# Fitting a nanobody to a single-stranded DNA-binding protein

A tyrosine on a short helix, offering both an aromatic ring and a hydroxyl group, is the landmark of this site. Lysines and hydrophobic side chains share the helix, and a strand runs nearby. The target is a single-stranded DNA-binding protein from Flavobacteriales, possibly just one domain of it.

Target sequence: MAGSINKVILVGNLGKDPELLNFENGGSILKFAIATSENYLDKEGFKKEKTEWHNIVFRSPKMIEIGQKYLKKGDKIYVEGKIRSSQWVDNNNQNRYSFEIAADSMTMLGSKHNNFQKNETQDVKDSAKDDLPF

Starting nanobody: EVKLVESGGGLVQPGGSLRLSCAASGSILSFDLMGWYRQTPGKQRDLVADILTNGKSGYGDSVKGRFTISRDNTKNTVYLQMNSLKPEDTAVYYCYGWQWTDSEYWGQGTQVTVSS

Backbone model:
Amino acid sequence: MAGSINKVILVGNLGKDPELLNFENGGSILKFAIATSENYLDKEGFKKEKTEWHNIVFRSPKMIEIGQKYLKKGDKIYVEGKIRSSQWVDNNNQNRYSFEIAADSMTMLGSKHNNFQKNETQDVKDSAKDDLPF
Amino acid sequence: EVKLVESGGGLVQPGGSLRLSCAASGSILSFDLMGWYRQTPGKQRDLVADILTNGKSGYGDSVKGRFTISRDNTKNTVYLQMNSLKPEDTAVYYCYGWQWTDSEYWGQGTQVTVSS
Repeated sequence: MAGSINKVILVGNLGKDPELLNFENGGSILKFAIATSENYLDKEGFKKEKTEWHNIVFRSPKMIEIGQKYLKKGDKIYVEGKIRSSQWVDNNNQNRYSFEIAADSMTMLGSKHNNFQKNETQDVKDSAKDDLPF
Repeated sequence: EVKLVESGGGLVQPGGSLRLSCAASGSILSFDLMGWYRQTPGKQRDLVADILTNGKSGYGDSVKGRFTISRDNTKNTVYLQMNSLKPEDTAVYYCYGWQWTDSEYWGQGTQVTVSS
């Protein structure tokens, strides 16, 4: 049992609003994908961008609640979790598999839409506060 | 040891205002979510408002438009500005902190009483 590590650490942006999936046994999960990108130079010296998509799953009831309430398309998050795989045989007798990140923790980072509630309070004179926690 | 310390509660007349503060002590602790719950005797704690580190916030239906939550991440402090107070806002108000690791933290509570 001891002696192995299954750990994923990602920083990326949500591609869509999270989706709630309810199971027949009464349990639920919240699913969404985040994108990570990296830049590199190709053989001709041109800048290129490579984007990877990662499927994230929340299973804790509190994580699901907060994710539904606060996560939106475009939000940037830091997530830690474990990679999980699933395999099955489809209608054409072909092996299919998928991978997901079972999230253990997450931290909201800045988003492309600065939806800072400070502009609604009467004490907000600074319209954009640059003290995001990262 | 992490400790949430509320202040700013008290007695106020209907229509009045109060500002609650909650400071988190602890050398390196930060919360992903901070907020306020309230409880009247014999009832469960109800969400009043909560707020993420990036300033996104949510409110309970009975306080929306009257209460404003804000936070100062450099002071590790959350505030609740309560305007247009009503007798039904009378409760013990608890500061709440939560981390994505599913760790929950509660303050000891501060009494708010709205009465003439």

Nothing here is measured in a lab: every structure and every outcome comes from a computer prediction. Numbering runs sequentially along each chain, with no antibody scheme. Each variant is built on the best design so far, the incumbent, and compared with it. Swaps are always in the binder.

## 1. W100M

Will the target be bound less tightly after W100M? No, about equally tightly, the prediction says, so the incumbent stays.

In CDR3, the tryptophan lies against target F58, M63, I66, S105 and M106 and hydrogen-bonds to the M106 backbone. Methionine only grazes the target strand from D104 to T107. However, the binder repositions, and its E104 gains a salt bridge to target K62, which may offset the loss.

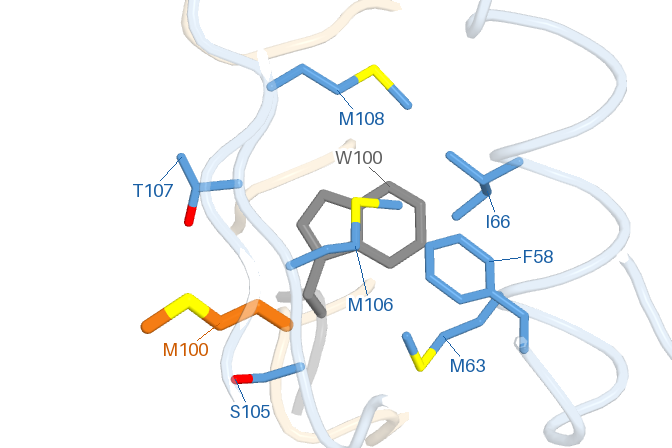
W100M near target F58, M63, I66 and S105 to M108, with the old side chain gray, the new one orange and target residues blue. Each close-up shows one of several predicted models, with close polar atoms joined by dashes; the text follows the consensus of the predictions, so the two can differ.

## 2. S103T

Does S103T hurt or help binding to the target? It is predicted to help, and this variant becomes the incumbent.

Neither serine nor threonine at this CDR3 position keeps a lasting contact with the target. The binder settles differently: its framework Y37 gains a hydrogen bond to target K62, while its W100 loses the one to the target M106 backbone. Branched threonine may influence the loop's shape, but direct contacts do not explain the gain.

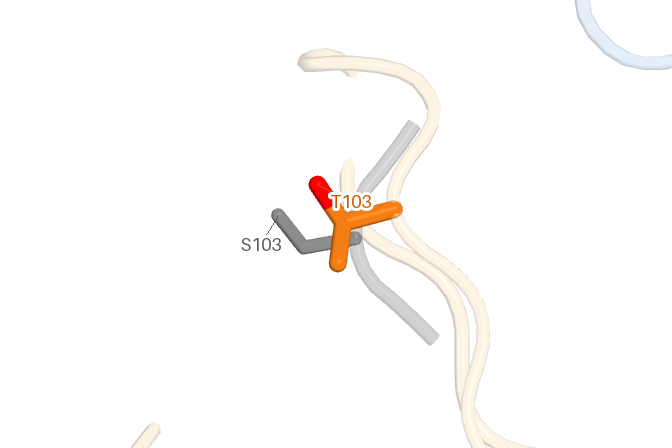
S103T, with no target residue near enough to draw.

## 3. L52G

Would L52G make the binder better? Probably not; it looks worse in the model and is dropped.

This CDR2 leucine rests against target Y70 and M108, and glycine has no side chain to replace it. Contacts also rearrange elsewhere: binder W100 leaves target F58 and I66, binder W98 trades target M63 for M106, and binder D32 and Y96 gain hydrogen bonds to target T107 and K62. These gains apparently cannot make up for the lost hydrophobic packing.

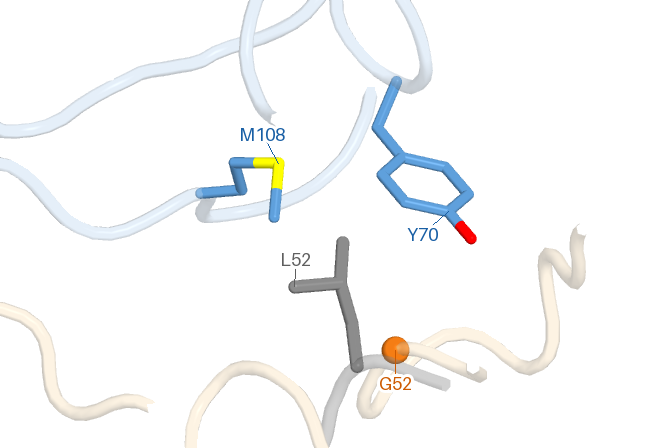
L52G beside target Y70 and M108.

## 4. G58Y

Would G58Y hurt how this binder sticks to the target? No, it should actually help, by the prediction, and it joins the incumbent.

Glycine at this CDR2 position offers only a backbone hydrogen bond with target Y70. Tyrosine keeps that bond and lays its ring against target K69 and Y70. A flat ring suits both a lysine's long carbon chain and another aromatic, which plausibly explains the gain. Elsewhere, binder K56 engages target Y70 and M108, and binder Y96 bonds to target K62, while binder W100 and D102 lose target F58 and S60, respectively.

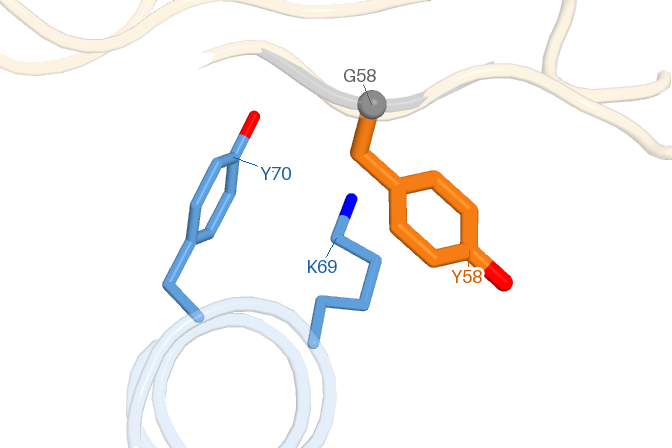
G58Y beside target K69 and Y70, with the old binder laid onto the new pose.

## 5. D50F

Will the target be held less tightly after D50F? Yes, far less tightly, according to the prediction. The incumbent stands.

The CDR2 aspartate forms a salt bridge with target K69 and hydrogen-bonds with target Y70, despite the like charge of target E65 nearby. Phenylalanine is bulky and uncharged, and its side chain can supply neither interaction. The model finds no reliable placement for this variant, so there are no new contacts to interpret.

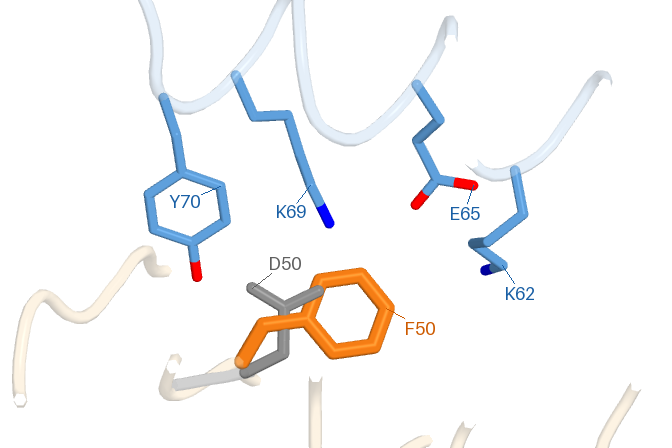
D50F among target K62, E65, K69 and Y70, with the variant laid onto the earlier design's pose.

## 6. Y58L

Does Y58L help or hurt binding? It hurts in the prediction, so tyrosine stays.

Leucine still touches target K69 and Y70 and keeps the backbone hydrogen bond. Farther off, binder Y37 loses its bond to target K62, and binder W100 leaves target I66. The local partners are unchanged, but a branched aliphatic group may cover them less well than a flat ring.

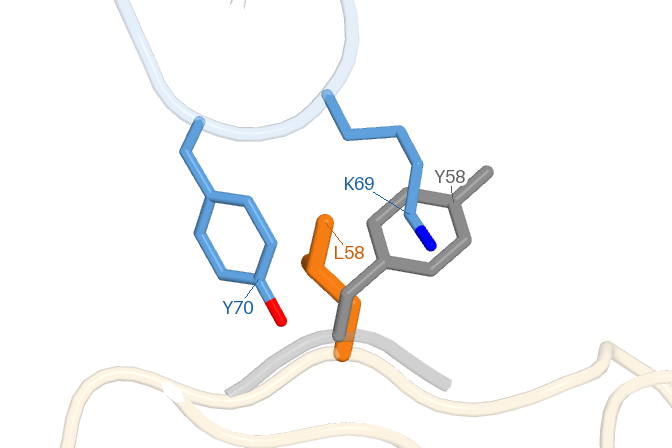
Y58L beside target K69 and Y70.

## 7. I51V/L52F

Would I51V/L52F improve the binder? Probably not; the pair is predicted to be worse and is set aside.

Both swaps are in CDR2. Position 51 only brushes target Y70, as either isoleucine or valine. At 52, phenylalanine keeps leucine's partners, target Y70 and M108, and adds I66, while binder N54 gains a hydrogen bond to the target M108 backbone. These added contacts do not explain the decline. The ring may fit awkwardly, or valine may support the loop less well, but the two effects cannot be separated.

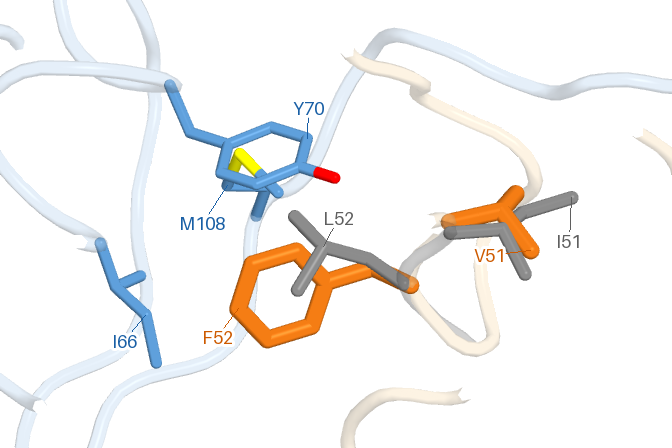
I51V/L52F near target I66, Y70 and M108.

## 8. G55D

Would G55D weaken the binder's hold on the target? No, the model suggests no real effect, and the incumbent is unchanged.

Neither glycine nor aspartate at this CDR2 position stays in touch with the target. The added charge seems to have no partner to attract or repel.

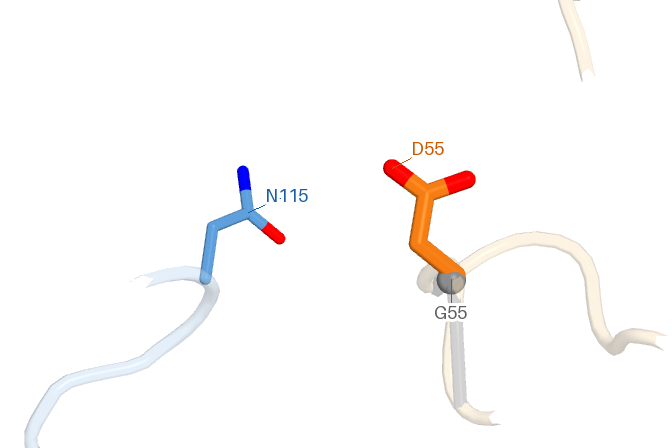
G55D near target N115, with the old binder laid onto the new pose.

## 9. K56A/W98Y

Will the target be bound less tightly after K56A/W98Y? No, more tightly, as modelled, and both swaps enter the incumbent.

In CDR2, K56 touches target Y70 and M108, hydrogen-bonds to the Y70 backbone and forms a salt bridge with target D75, but also sits near the positive target K72. Alanine keeps only the contact with Y70. In CDR3, tyrosine retains tryptophan's contacts with target K62 and I66 but not M63. As the binder shifts, its D102 regains a hydrogen bond to target S60, and its D50 no longer presses against target Y70, though their hydrogen bonding remains.

Relief of charge repulsion or an easier fit for the smaller ring could be responsible. Neither swap is tried alone, so neither can take the credit.

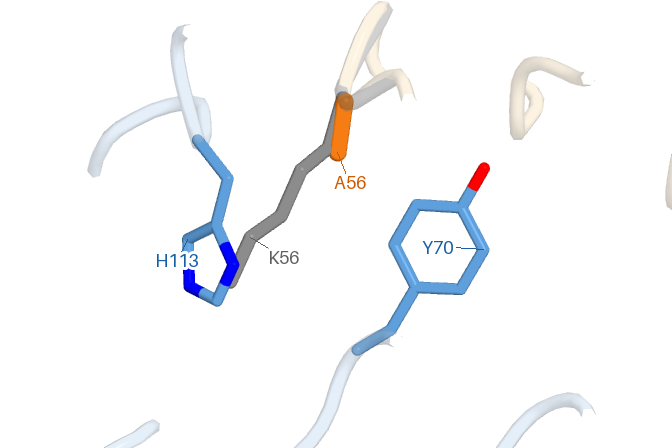
K56A near target Y70 and H113, with the old binder laid onto the new pose.

## 10. Y58W

Does Y58W hurt or help binding? Neither, as far as the prediction shows, so the incumbent keeps tyrosine.

Tryptophan lies against the same target residues, K69 and Y70, and preserves the backbone hydrogen bond. With leucine doing worse, this suggests that an aromatic face matters more here than tyrosine's hydroxyl.

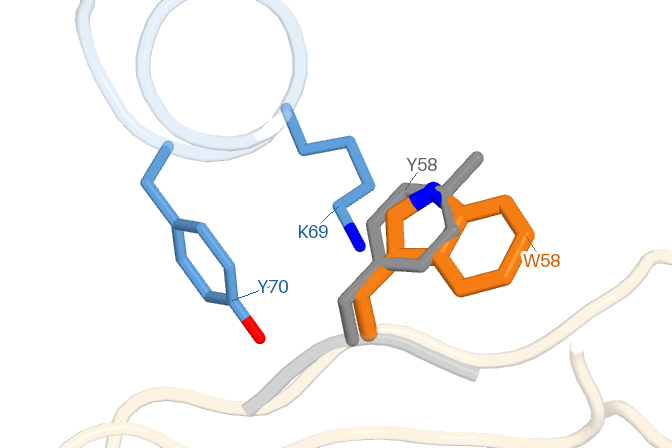
Y58W beside target K69 and Y70.

## 11. N54M

Would N54M make a better binder? Probably not; the prediction looks unchanged, and the swap is not kept.

This CDR2 asparagine skims target M108 and K112. Methionine, with the binder somewhat repositioned, skims target T107 and M108. A hydrophobic side chain seems to add little when it stays at the rim of the interface.

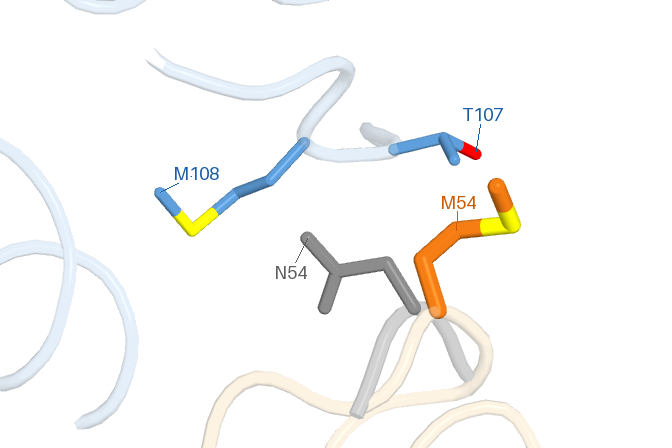
N54M near target T107 and M108.

## 12. D50I

Would D50I hurt how the binder sticks? Yes, it is predicted to hurt badly, and aspartate stays.

Isoleucine cannot reproduce the salt bridge to target K69 or the side-chain hydrogen bonding to target Y70, and again the model cannot settle on a convincing complex. Since an aliphatic and an aromatic replacement both do so poorly, the likely cause is the loss of aspartate's polar interactions. Removing its repulsion with target E65 does not compensate.

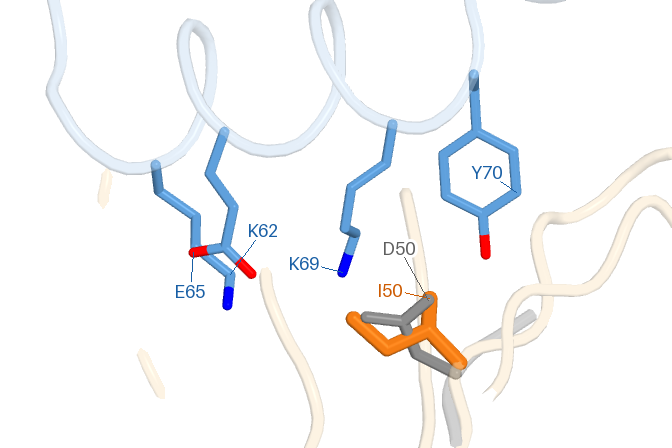
D50I among target K62, E65, K69 and Y70, with the variant laid onto the earlier design's pose.

## 13. E104T

Will the target be held less tightly after E104T? Yes, less tightly in the model, so the swap is discarded.

The CDR3 glutamate makes only glancing contact with target K62, and threonine makes no lasting contact at all. The binder moves: its L33 picks up target Y70, but its Y37 and Y96 both lose hold of target K62. Glutamate's negative charge may help keep that lysine near the two tyrosines.

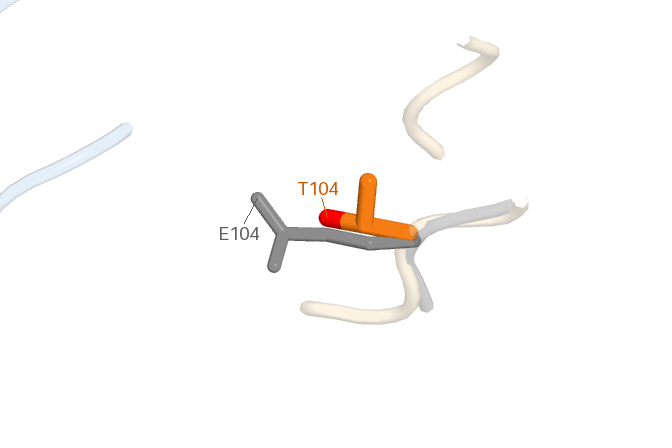
E104T, with the old binder laid onto the new pose and no target residue near enough to draw.

## 14. Y58G

Does Y58G help or hurt binding? It is computed to hurt, and the incumbent stays.

Glycine preserves the backbone hydrogen bond with target Y70 but gives up the ring's packing against target K69 and Y70. This reversal supports the inference that the aromatic side chain contributes, even after the swaps at binder positions 56 and 98.

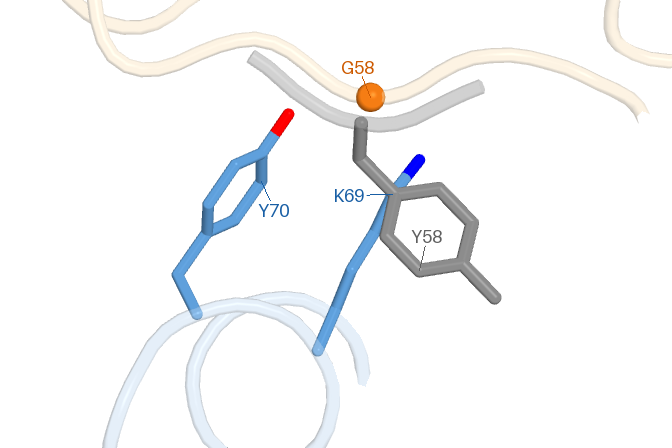
Y58G beside target K69 and Y70.

## 15. Y96R

Would Y96R make the binder better? Probably not; it is predicted to be far worse and is rejected.

At the base of CDR3, the tyrosine both leans against target K62 and hydrogen-bonds to it. Arginine would put a positive charge next to that lysine, and the model yields no trustworthy arrangement of the complex. Repulsion and the loss of the ring are both plausible causes.

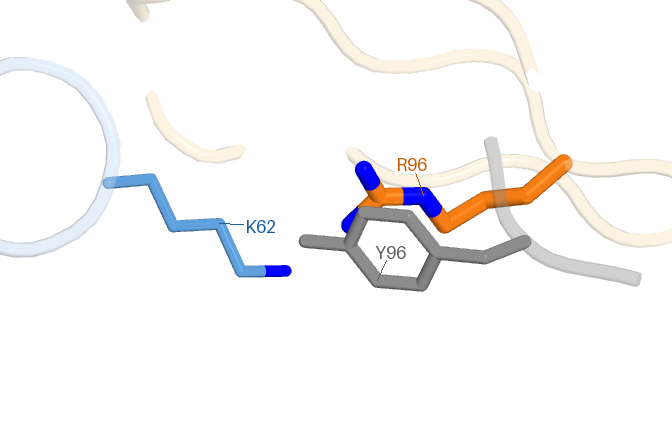
Y96R beside target K62.

## The best design

The last incumbent carries K56A/G58Y/W98Y/S103T. It is predicted to be far better than the starting nanobody, although confidence in its modelled interface is only moderate.

Final sequence: EVKLVESGGGLVQPGGSLRLSCAASGSILSFDLMGWYRQTPGKQRDLVADILTNGASYYGDSVKGRFTISRDNTKNTVYLQMNSLKPEDTAVYYCYGYQWTDTEYWGQGTQVTVSS

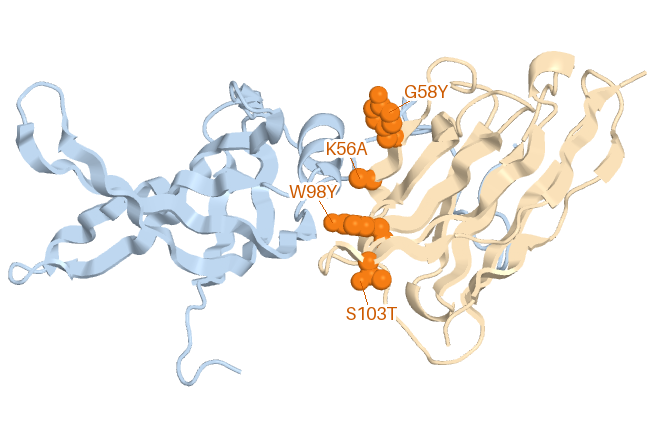
The whole final complex, with the target pale blue, the binder pale orange and side chains that differ from the start shown as orange spheres.

## What this target wants

The predictions favor a binder that grips the target helix at both ends. At target K69 and Y70, they favor aspartate at binder position 50 for its salt bridge and hydrogen bonding, and an aromatic at 58, either tyrosine or tryptophan. Leucine at binder 52 suits target Y70 and M108.

At target K62, the predictions favor hydrogen-bonding tyrosines at binder 37 and 96, with glutamate nearby at 104, though 37 itself is never varied. Between the ends, binder L33, Y98 and W100 cover target I66. Threonine at binder 103 is favored for unclear reasons, and alanine at 56 and tyrosine at 98 are supported only as a pair. Binder positions 54, 55 and 100 each tolerate the one swap tried.

The predictions argue against hydrophobic replacements at binder 50, glycine or leucine at 58, glycine at 52, the I51V/L52F pair, giving up the acid at 104, and a positive charge at 96 facing target K62.